# Tuning a nanobody against an anti-sigma factor antagonist

The target is an anti-sigma factor antagonist from Eubacteriales, possibly a single domain of it, and the binder is a 125-residue nanobody. All structures and binding effects here are model predictions, and experiments might show otherwise.

Target sequence: MVYEVANGVLIYYLPEELDHYAADMLKRKTAHVFDEEEIRYLIFDFSKTQFMDSSGIGLITGRFRMVHDKGGCVYAVHVNETIDRILLMSGIYRILKKMDSLDAIKKEMVKGGYYE

Starting design: QVQLVETGGGLVQTGGSLRLSCKASGRTSDLLHMGWFRQAPGKERDFVAKINVVFLFTTYADSVKGRFTISRDNASNMVYLLMNNLKPEDTAVYYCAAEKIGGSGDFTEGDIDYWGQGTQVTVSS

Predicted complex (target, then binder):
């Protein structure tokens, strides 16, 4: 499974290698979701991810632009040390919020009055 | 480790209803999905339904859509399968199943990290 979506929440289950092919596949498989549903919370799950290049950064920044105008939020979870360094050095944490778990994200969404 | 225990199986007439329960215990914070499979006599174990344990996204097999409802109590490690309008072809052993964080998320039989022992559901004509 590469993603789940409902109620304005989209979760990407990122693969072991988030390279050009993976990023392009994720973009194509989820393009219709943004046409059919207003996504306000976007979650990148790195639990399987061991490698990422600049294509992964492009995926995240591109998807951020798609939700930003609606006041949307973008989260990362299960970030290991290797991926954390890549995300930090890219400067992407200015738009991407690292969280400890999916449950932590849900608790934050409930406090904001969005999620039930 | 996670342990899964099913309850609620039994004998019911065609058109009847049953609710299965699954209690998860142990390191349940590691779970991504929980759900149900079933195995009819002489058949392979087939997917029935799954639920995302945090956001409660649900997915159903086509054969049970509109008749079965999977749910989870947000405050507990309990997952339920409400089975309405039961048919003889729903007769099977029903297994609770769980997939860990970091799995494929497809919830195929090969993706399952933890299985319950199963509970028998028999739907009589």
């Amino acid at each position: 499974m590469v993603y789940e979506v409902a109620n304005g929440v989209l979760i990407y289950y990122l693969p072991e290698e988030l390279d050009h092919y993976a990023a392009d596949m994720l973009k194509r498989k989820t393009a219709h979701v943004f046409d059919e549903e207003e996504i306000r919370y976007l979650i990148f799950d790195f639990s399987k991810t061991q490698f990422m290049d600049s294509s992964g950064i492009g995926l995240i920044t591109g998807r951020f632009r798609m939700v930003h105008d609606k006041g949307g939020c973008v989260y990362a979870v299960h970030v290991n040390e290797t991926i954390d360094r890549i995300l930090l050095m890219s400067g992407i944490y200015r738009i991407l919020k690292k969280m400890d778990s999916l449950d932590a994200i849900k608790k934050e969404m409930v406090k904001g009055g969005y999620y039930e | 480790q996670v342990q899964l225990v099913e309850t609620g199986g039994g004998l019911v007439q065609t058109g009847g209803s049953l609710r299965l329960s699954c209690k998860a215990s142990g390191r349940t914070s590691d779970l991504l999905h929980m759900g149900w499979f079933r195995q009819a006599p002489g058949k392979e174990r087939d997917f029935v339904a799954k639920i995302n344990v945090v956001f409660l996204f649900t997915t159903y097999a086509d054969s049970v859509k509109g008749r079965f409802t999977i749910s989870r109590d947000n405050a507990s490690n309990m997952v339920y399968l409400l089975m309405n309008n039961l048919k003889p072809e729903d007769t099977a052993v029903y297994y609770c199943a769980a997939e860990k964080i970091g799995g494929s998320g497809d919830f195929t039989e090969g993706d399952i990290d933890y299985w319950g022992q199963g509970t028998q559901v028999t739907v009589s004509s």

Numbering runs sequentially along each chain, without an antibody scheme. Changes always refer to the binder.

The nanobody starts with all three CDR loops on the target. In CDR1, L32 rests on target Y13, while H33 touches target M1 and hydrogen-bonds to target E4. In CDR2, N52 hydrogen-bonds to target E4 and Y13, V54 meets a target helix, and F55 and F57 lie against the target's strands, with F55 also reaching the helix. In CDR3, I101 touches target H78, and S104 and D106 hydrogen-bond to the backbone of target M1. This is the first working design.

## Trial 1: G102K/S104D

Is G102K/S104D an improvement over the working design for binding the target?

Prediction: No, it is a step backward. In CDR3, G102 grazes target S47 and K48, while lysine grazes only K48. D104 forms no salt bridge with that target lysine, and the backbone hydrogen bond to target M1 passes to binder G105. Binder F55 and F57 also lose some contact. The new charges seem to find no partners, though neither can be blamed alone.

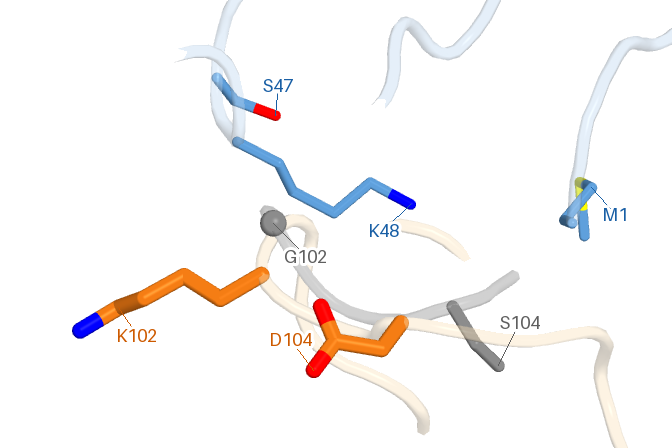
G102K/S104D near target M1, S47 and K48, with old side chains gray, new ones orange and target residues blue. Here and below, any dashes link polar atoms that lie close in one sampled model; the discussion ignores those that don't recur across predictions.

## Trial 2: F55R/S104D

In the model, does F55R/S104D tighten or loosen the complex?

Prediction: It loosens it greatly, and no reliable binding position emerges. F55 normally sits in a largely hydrophobic pocket formed by target V9, I11, I43, L102, K106, M109 and Y115. Burying arginine's charge there is probably costly, although the CDR3 change S104D may contribute.

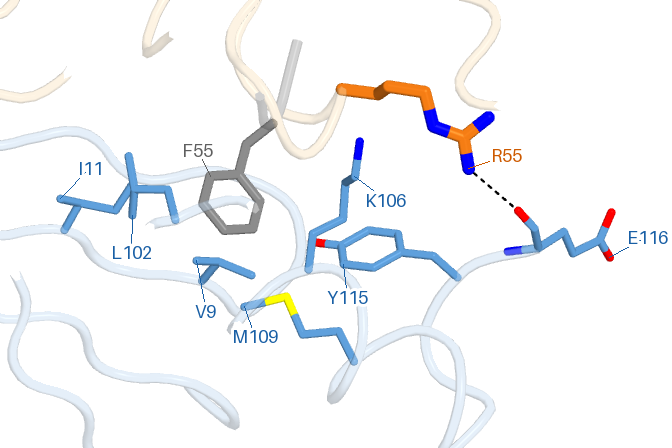
F55R with target V9, I11, L102, K106, M109 and Y115.

## Trial 3: D106L

Does D106L make the association less stable?

Prediction: No, computed stability is about the same. Leucine keeps this CDR3 position against target M1 but cannot make aspartate's hydrogen bond, and binder S104 loses its bond to M1 too. Nonpolar contact with the methionine may compensate. The working design keeps D106.

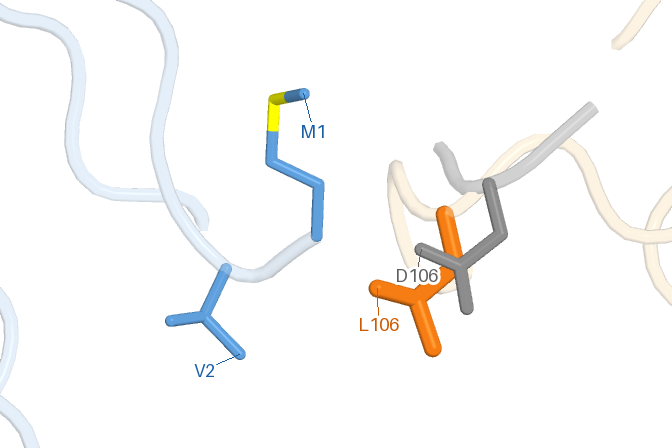
D106L beside target M1 and V2.

## Trial 4: H33Y

Does H33Y improve the binder's affinity for the target?

Prediction: No, predicted affinity drops, and the model cannot place the variant with confidence. In CDR1, histidine fits against target M1 and E4 and hydrogen-bonds to the glutamate. The longer tyrosine may be unable to reproduce that geometry.

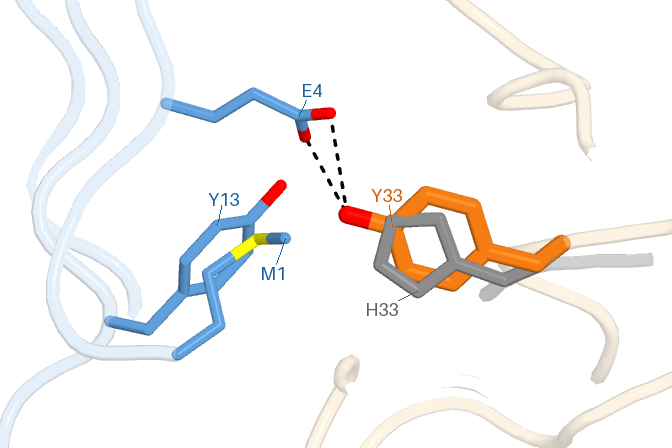
H33Y among target M1, E4 and Y13.

## Trial 5: N52H/L56N

Does N52H/L56N bind the target better than the working design?

Prediction: No, it is on par. In CDR2, H52 retains the hydrogen bond to target Y13 but loses the one to target E4. Position 56 has no lasting contact as either leucine or asparagine. The bond from position 52 to E4 thus appears dispensable, but neither change is kept.

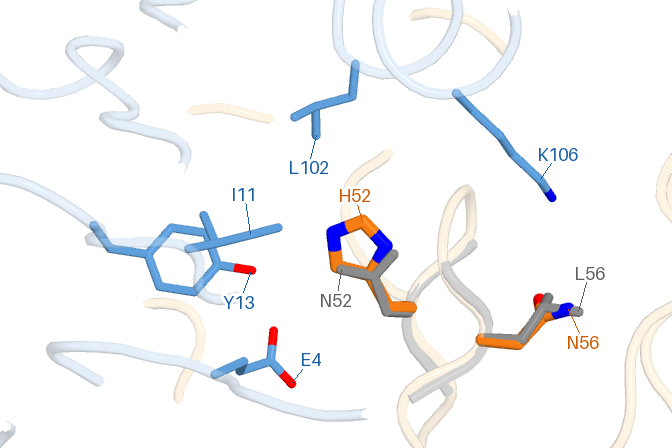
N52H/L56N with target E4, I11, Y13, L102 and K106.

## Trial 6: L56R/G102A

Does L56R/G102A tighten or loosen the modelled complex?

Prediction: It loosens it sharply, leaving the binder's placement uncertain. L56 in CDR2 has no stable target contact, and G102 in CDR3 only skims target S47 and K48, so the contacts do not explain the loss. The added charge or reduced loop flexibility could be responsible.

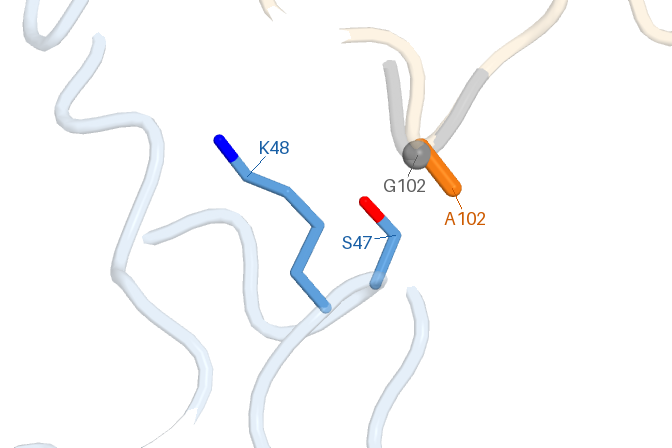
G102A near target S47 and K48.

## Trial 7: N52Q/S104G

Does N52Q/S104G destabilize the association?

Prediction: No, the modelled association becomes more stable. Q52 lies against target E4, giving up asparagine's hydrogen bonds to target E4 and Y13. G104 preserves the backbone bond to target M1, while binder F55 loses its backbone bond to target Y115. These contacts do not account for the gain, though glycine may let CDR3 settle more comfortably. Both changes enter the working design.

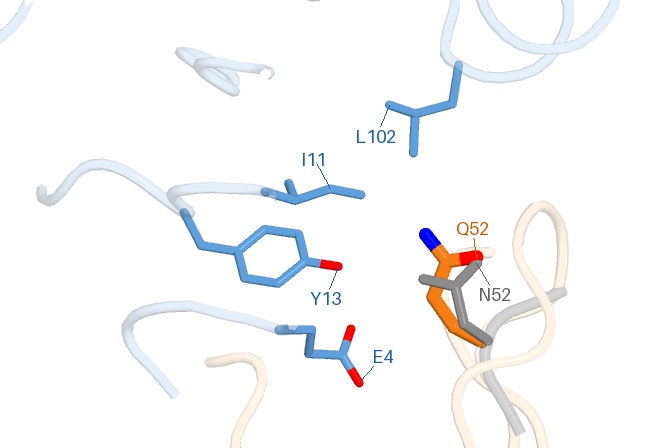
N52Q with target E4, I11, Y13 and L102.

## Trial 8: F57A/G103S

Does F57A/G103S raise affinity for the target?

Prediction: Yes, predicted affinity improves. F57 in CDR2 spreads over target E4, V5, A6, V9 and I11, whereas alanine touches only E4. In CDR3, S103 loses glycine's faint contact with target K48. Removing the ring might relieve crowding, or serine might steady its loop, but the pair cannot be separated. Both changes are carried forward.

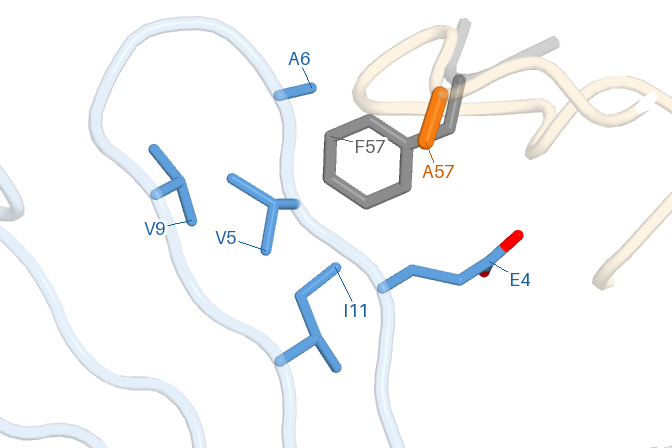
F57A beside target E4, V5, A6, V9 and I11.

## Trial 9: Q52N/F55V

Is Q52N/F55V an advance on the working design?

Prediction: No, computed binding is weaker. N52 regains its hydrogen bonds to target E4 and Y13. V55, however, leaves the helix side of the pocket and lies on target A6, V9 and I11. The binder shifts, its S29 and D30 reaching target D103 and H78 respectively, while its V54 loses the backbone bond to target K106. The new contacts apparently cannot replace the old ones.

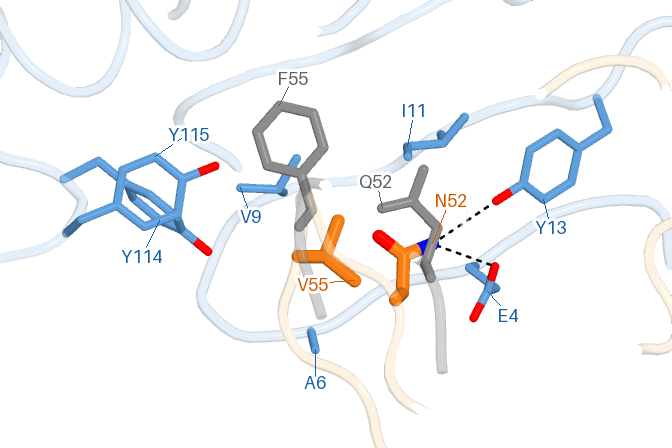
Q52N/F55V with target E4, A6, V9, I11, Y13 and Y115.

## Trial 10: F55V

In the model, does F55V alone tighten or loosen the complex?

Prediction: It loosens it greatly. Valine again reaches only the target's strands, and the binder shifts, breaking V54's bond to target K106 and bringing binder R72 near that like-charged lysine. Valine seems too short to span the pocket. The milder loss in trial 9 suggests that N52 partly cushions this change.

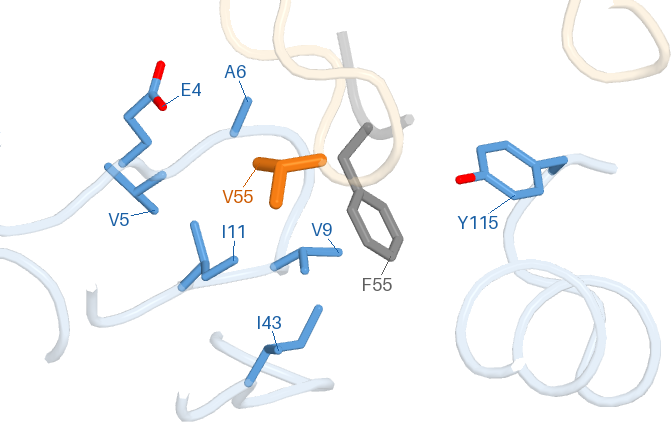
F55V with target V5, A6, V9, I11, I43 and Y115.

## Trial 11: I101Y

Does I101Y make the association less stable?

Prediction: Yes, modelled stability falls. Tyrosine keeps this CDR3 position's contact with target H78 and adds one with target L102. The contacts alone do not explain the decline, but the rigid ring may fit less well than isoleucine.

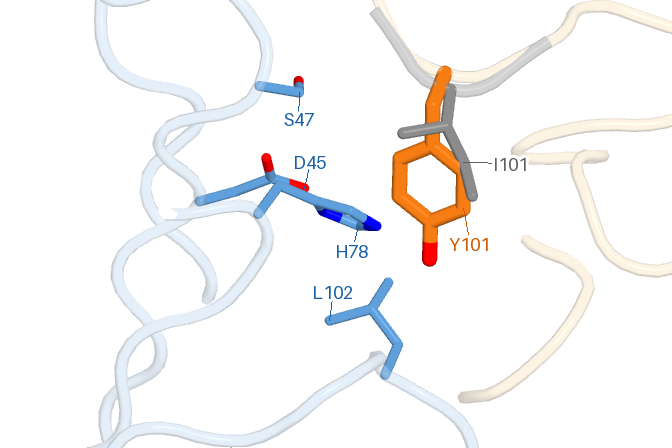
I101Y near target D45, S47, H78 and L102.

## Trial 12: A57V/G104W

Does A57V/G104W improve affinity for the target?

Prediction: No, predicted affinity drops steeply. V57 touches target A6 as well as E4. G104, which now makes a backbone hydrogen bond to target K48, becomes a tryptophan that keeps this bond, presses against target Y13 and K48, and hydrogen-bonds to target S47. Binder D106 loses its packing with target M1. The added bulk may strain the loops despite the extra contacts.

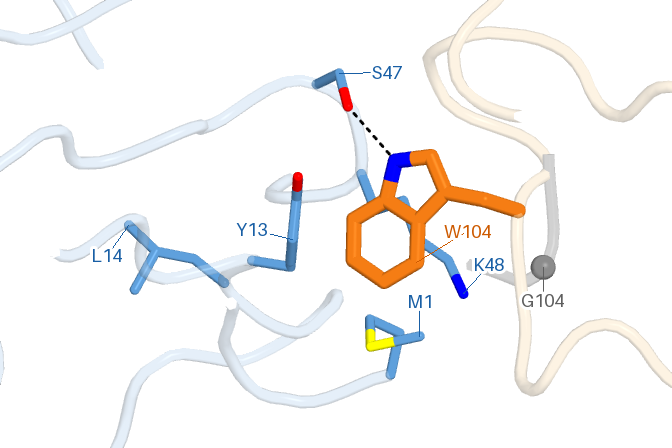
G104W among target M1, Y13, S47 and K48.

## Trial 13: V54P

Is V54P an improvement over the working design?

Prediction: No, it is a large step backward. Proline retains contact with target L102 and K106, including the backbone bond to K106, but loses target D103. Binder Q52 gains a hydrogen bond to target Y13, and binder D106 slips off target M1. These modest differences suggest another cause, perhaps proline distorting CDR2 just before F55.

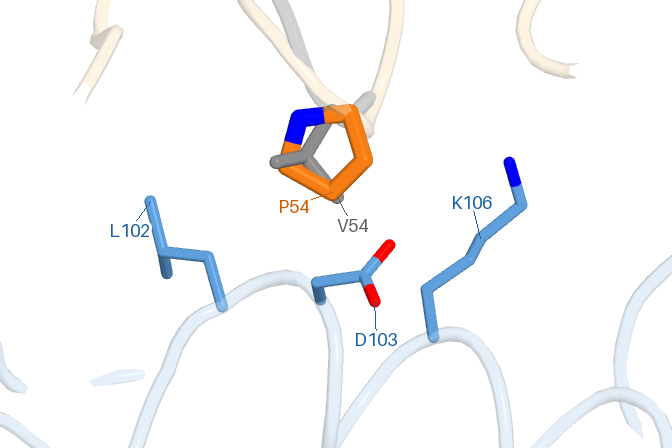
V54P against target L102, D103 and K106.

## Trial 14: G105P

Does G105P tighten or loosen the modelled complex?

Prediction: It tightens it. Glycine only brushes target M1, whereas proline nestles against target M1 and Y13. Its compact, nonpolar ring suits methionine and aromatic neighbours, and may also hold CDR3 in a useful shape. G105P joins the working design.

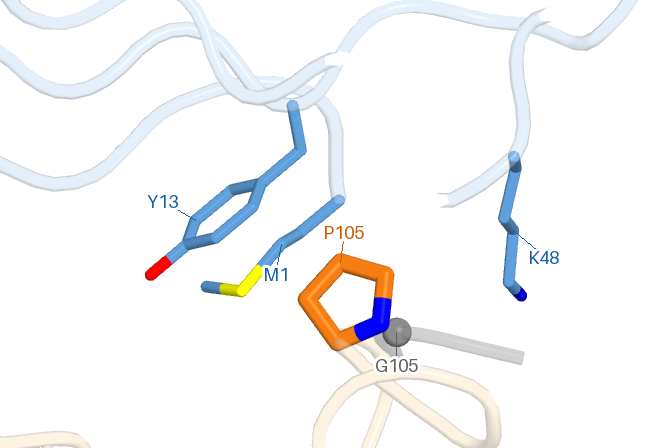
G105P with target M1, Y13 and K48.

## Trial 15: G104W/P105W

Does G104W/P105W destabilize the association?

Prediction: Yes, computed stability falls sharply. W104 contacts target P15 and K48 but loses glycine's backbone bond to K48. W105 scarcely reaches target M1 and abandons target Y13. Together, these large rings probably cannot fit where glycine and proline do.

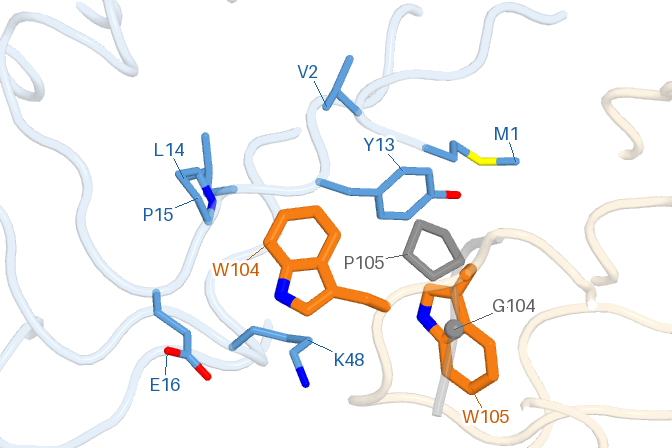
G104W/P105W near target M1, Y13, P15 and K48, with the old binder laid onto the new pose.

## Trial 16: F55W

Does F55W raise the binder's affinity?

Prediction: No, predicted affinity drops. Tryptophan occupies the same pocket as phenylalanine, trading contact with target L102 for target I105. It remains aromatic, but its larger ring system seems a poorer match for the space.

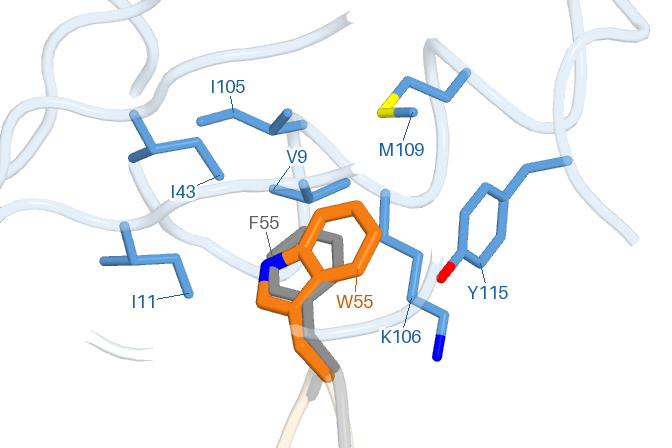
F55W among target V9, I11, I43, I105, K106, M109 and Y115.

## Trial 17: F55E

Does F55E bind the target better than the working design?

Prediction: No, computed binding is far weaker, with no dependable arrangement of the complex. Glutamate removes the ring that bridges the target's strands and helix, and would put a charge among nonpolar side chains. Together with trial 2, this suggests the pocket disfavors either sign of charge.

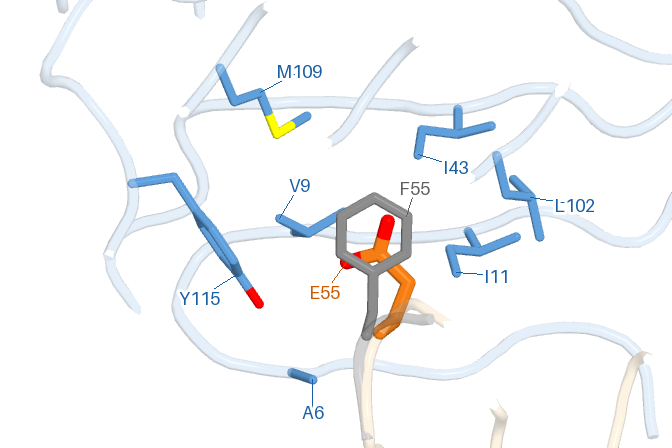
F55E with target V9, I11, I43, L102, M109 and Y115, the variant laid onto the earlier design's pose.

## Trial 18: F55W/G104R

In the model, does F55W/G104R tighten or loosen the complex?

Prediction: It loosens it greatly, and the binder's position becomes uncertain. F55W alone is less damaging, so G104R appears to add to the harm. Arginine brings bulk and positive charge to a position whose backbone otherwise bonds to target K48, itself positive.

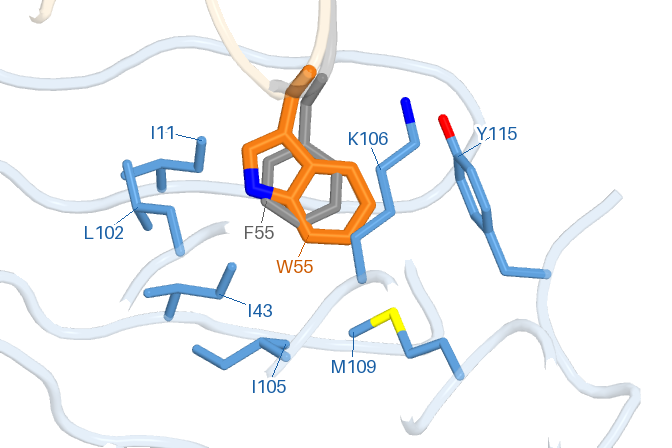
F55W with target I11, I43, L102, I105, K106, M109 and Y115.

## The best design and what this target wants

The best design comes from trial 14 and carries N52Q/F57A/G103S/S104G/G105P. It is predicted to bind far better than the starting design, with a confidently modelled interface.

Final design: QVQLVETGGGLVQTGGSLRLSCKASGRTSDLLHMGWFRQAPGKERDFVAKIQVVFLATTYADSVKGRFTISRDNASNMVYLLMNNLKPEDTAVYYCAAEKIGSGPDFTEGDIDYWGQGTQVTVSS

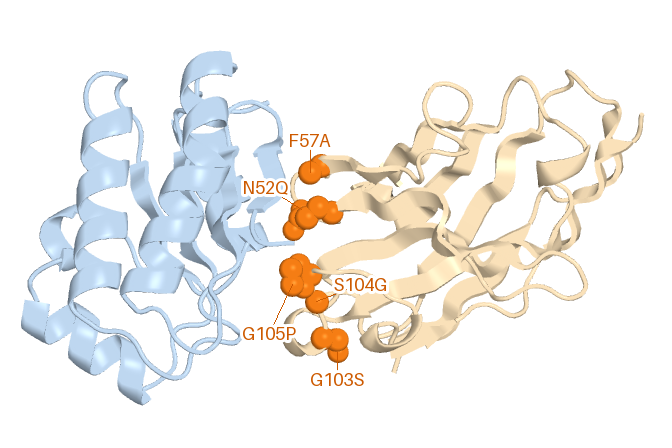
The final complex, with the target pale blue, the binder pale orange and side chains that differ from the start as orange spheres.

Above all, the predictions favor phenylalanine at binder position 55, filling the hydrophobic pocket between the target's strands and helix. Smaller, larger and charged replacements all fare worse. Beside it, they favor valine at 54, lying against the helix with its backbone bonded to target K106.

Around target E4 and Y13, the favored design keeps binder L32 and the hydrogen-bonding H33, with glutamine at 52 and alanine at 57. The last two each arrive with a partner change, so their individual value is uncertain.

In CDR3, the predictions favor compact residues: isoleucine at 101 against target H78, glycine at 104 beside target K48, and proline at 105 against target M1 and Y13. Position 106 tolerates either aspartate or leucine.

They argue against charge in the pocket, proline at 54, tyrosine at 33 or 101, and probably bulk or charge at 104. On this target, a close fit appears to matter more than additional contacts.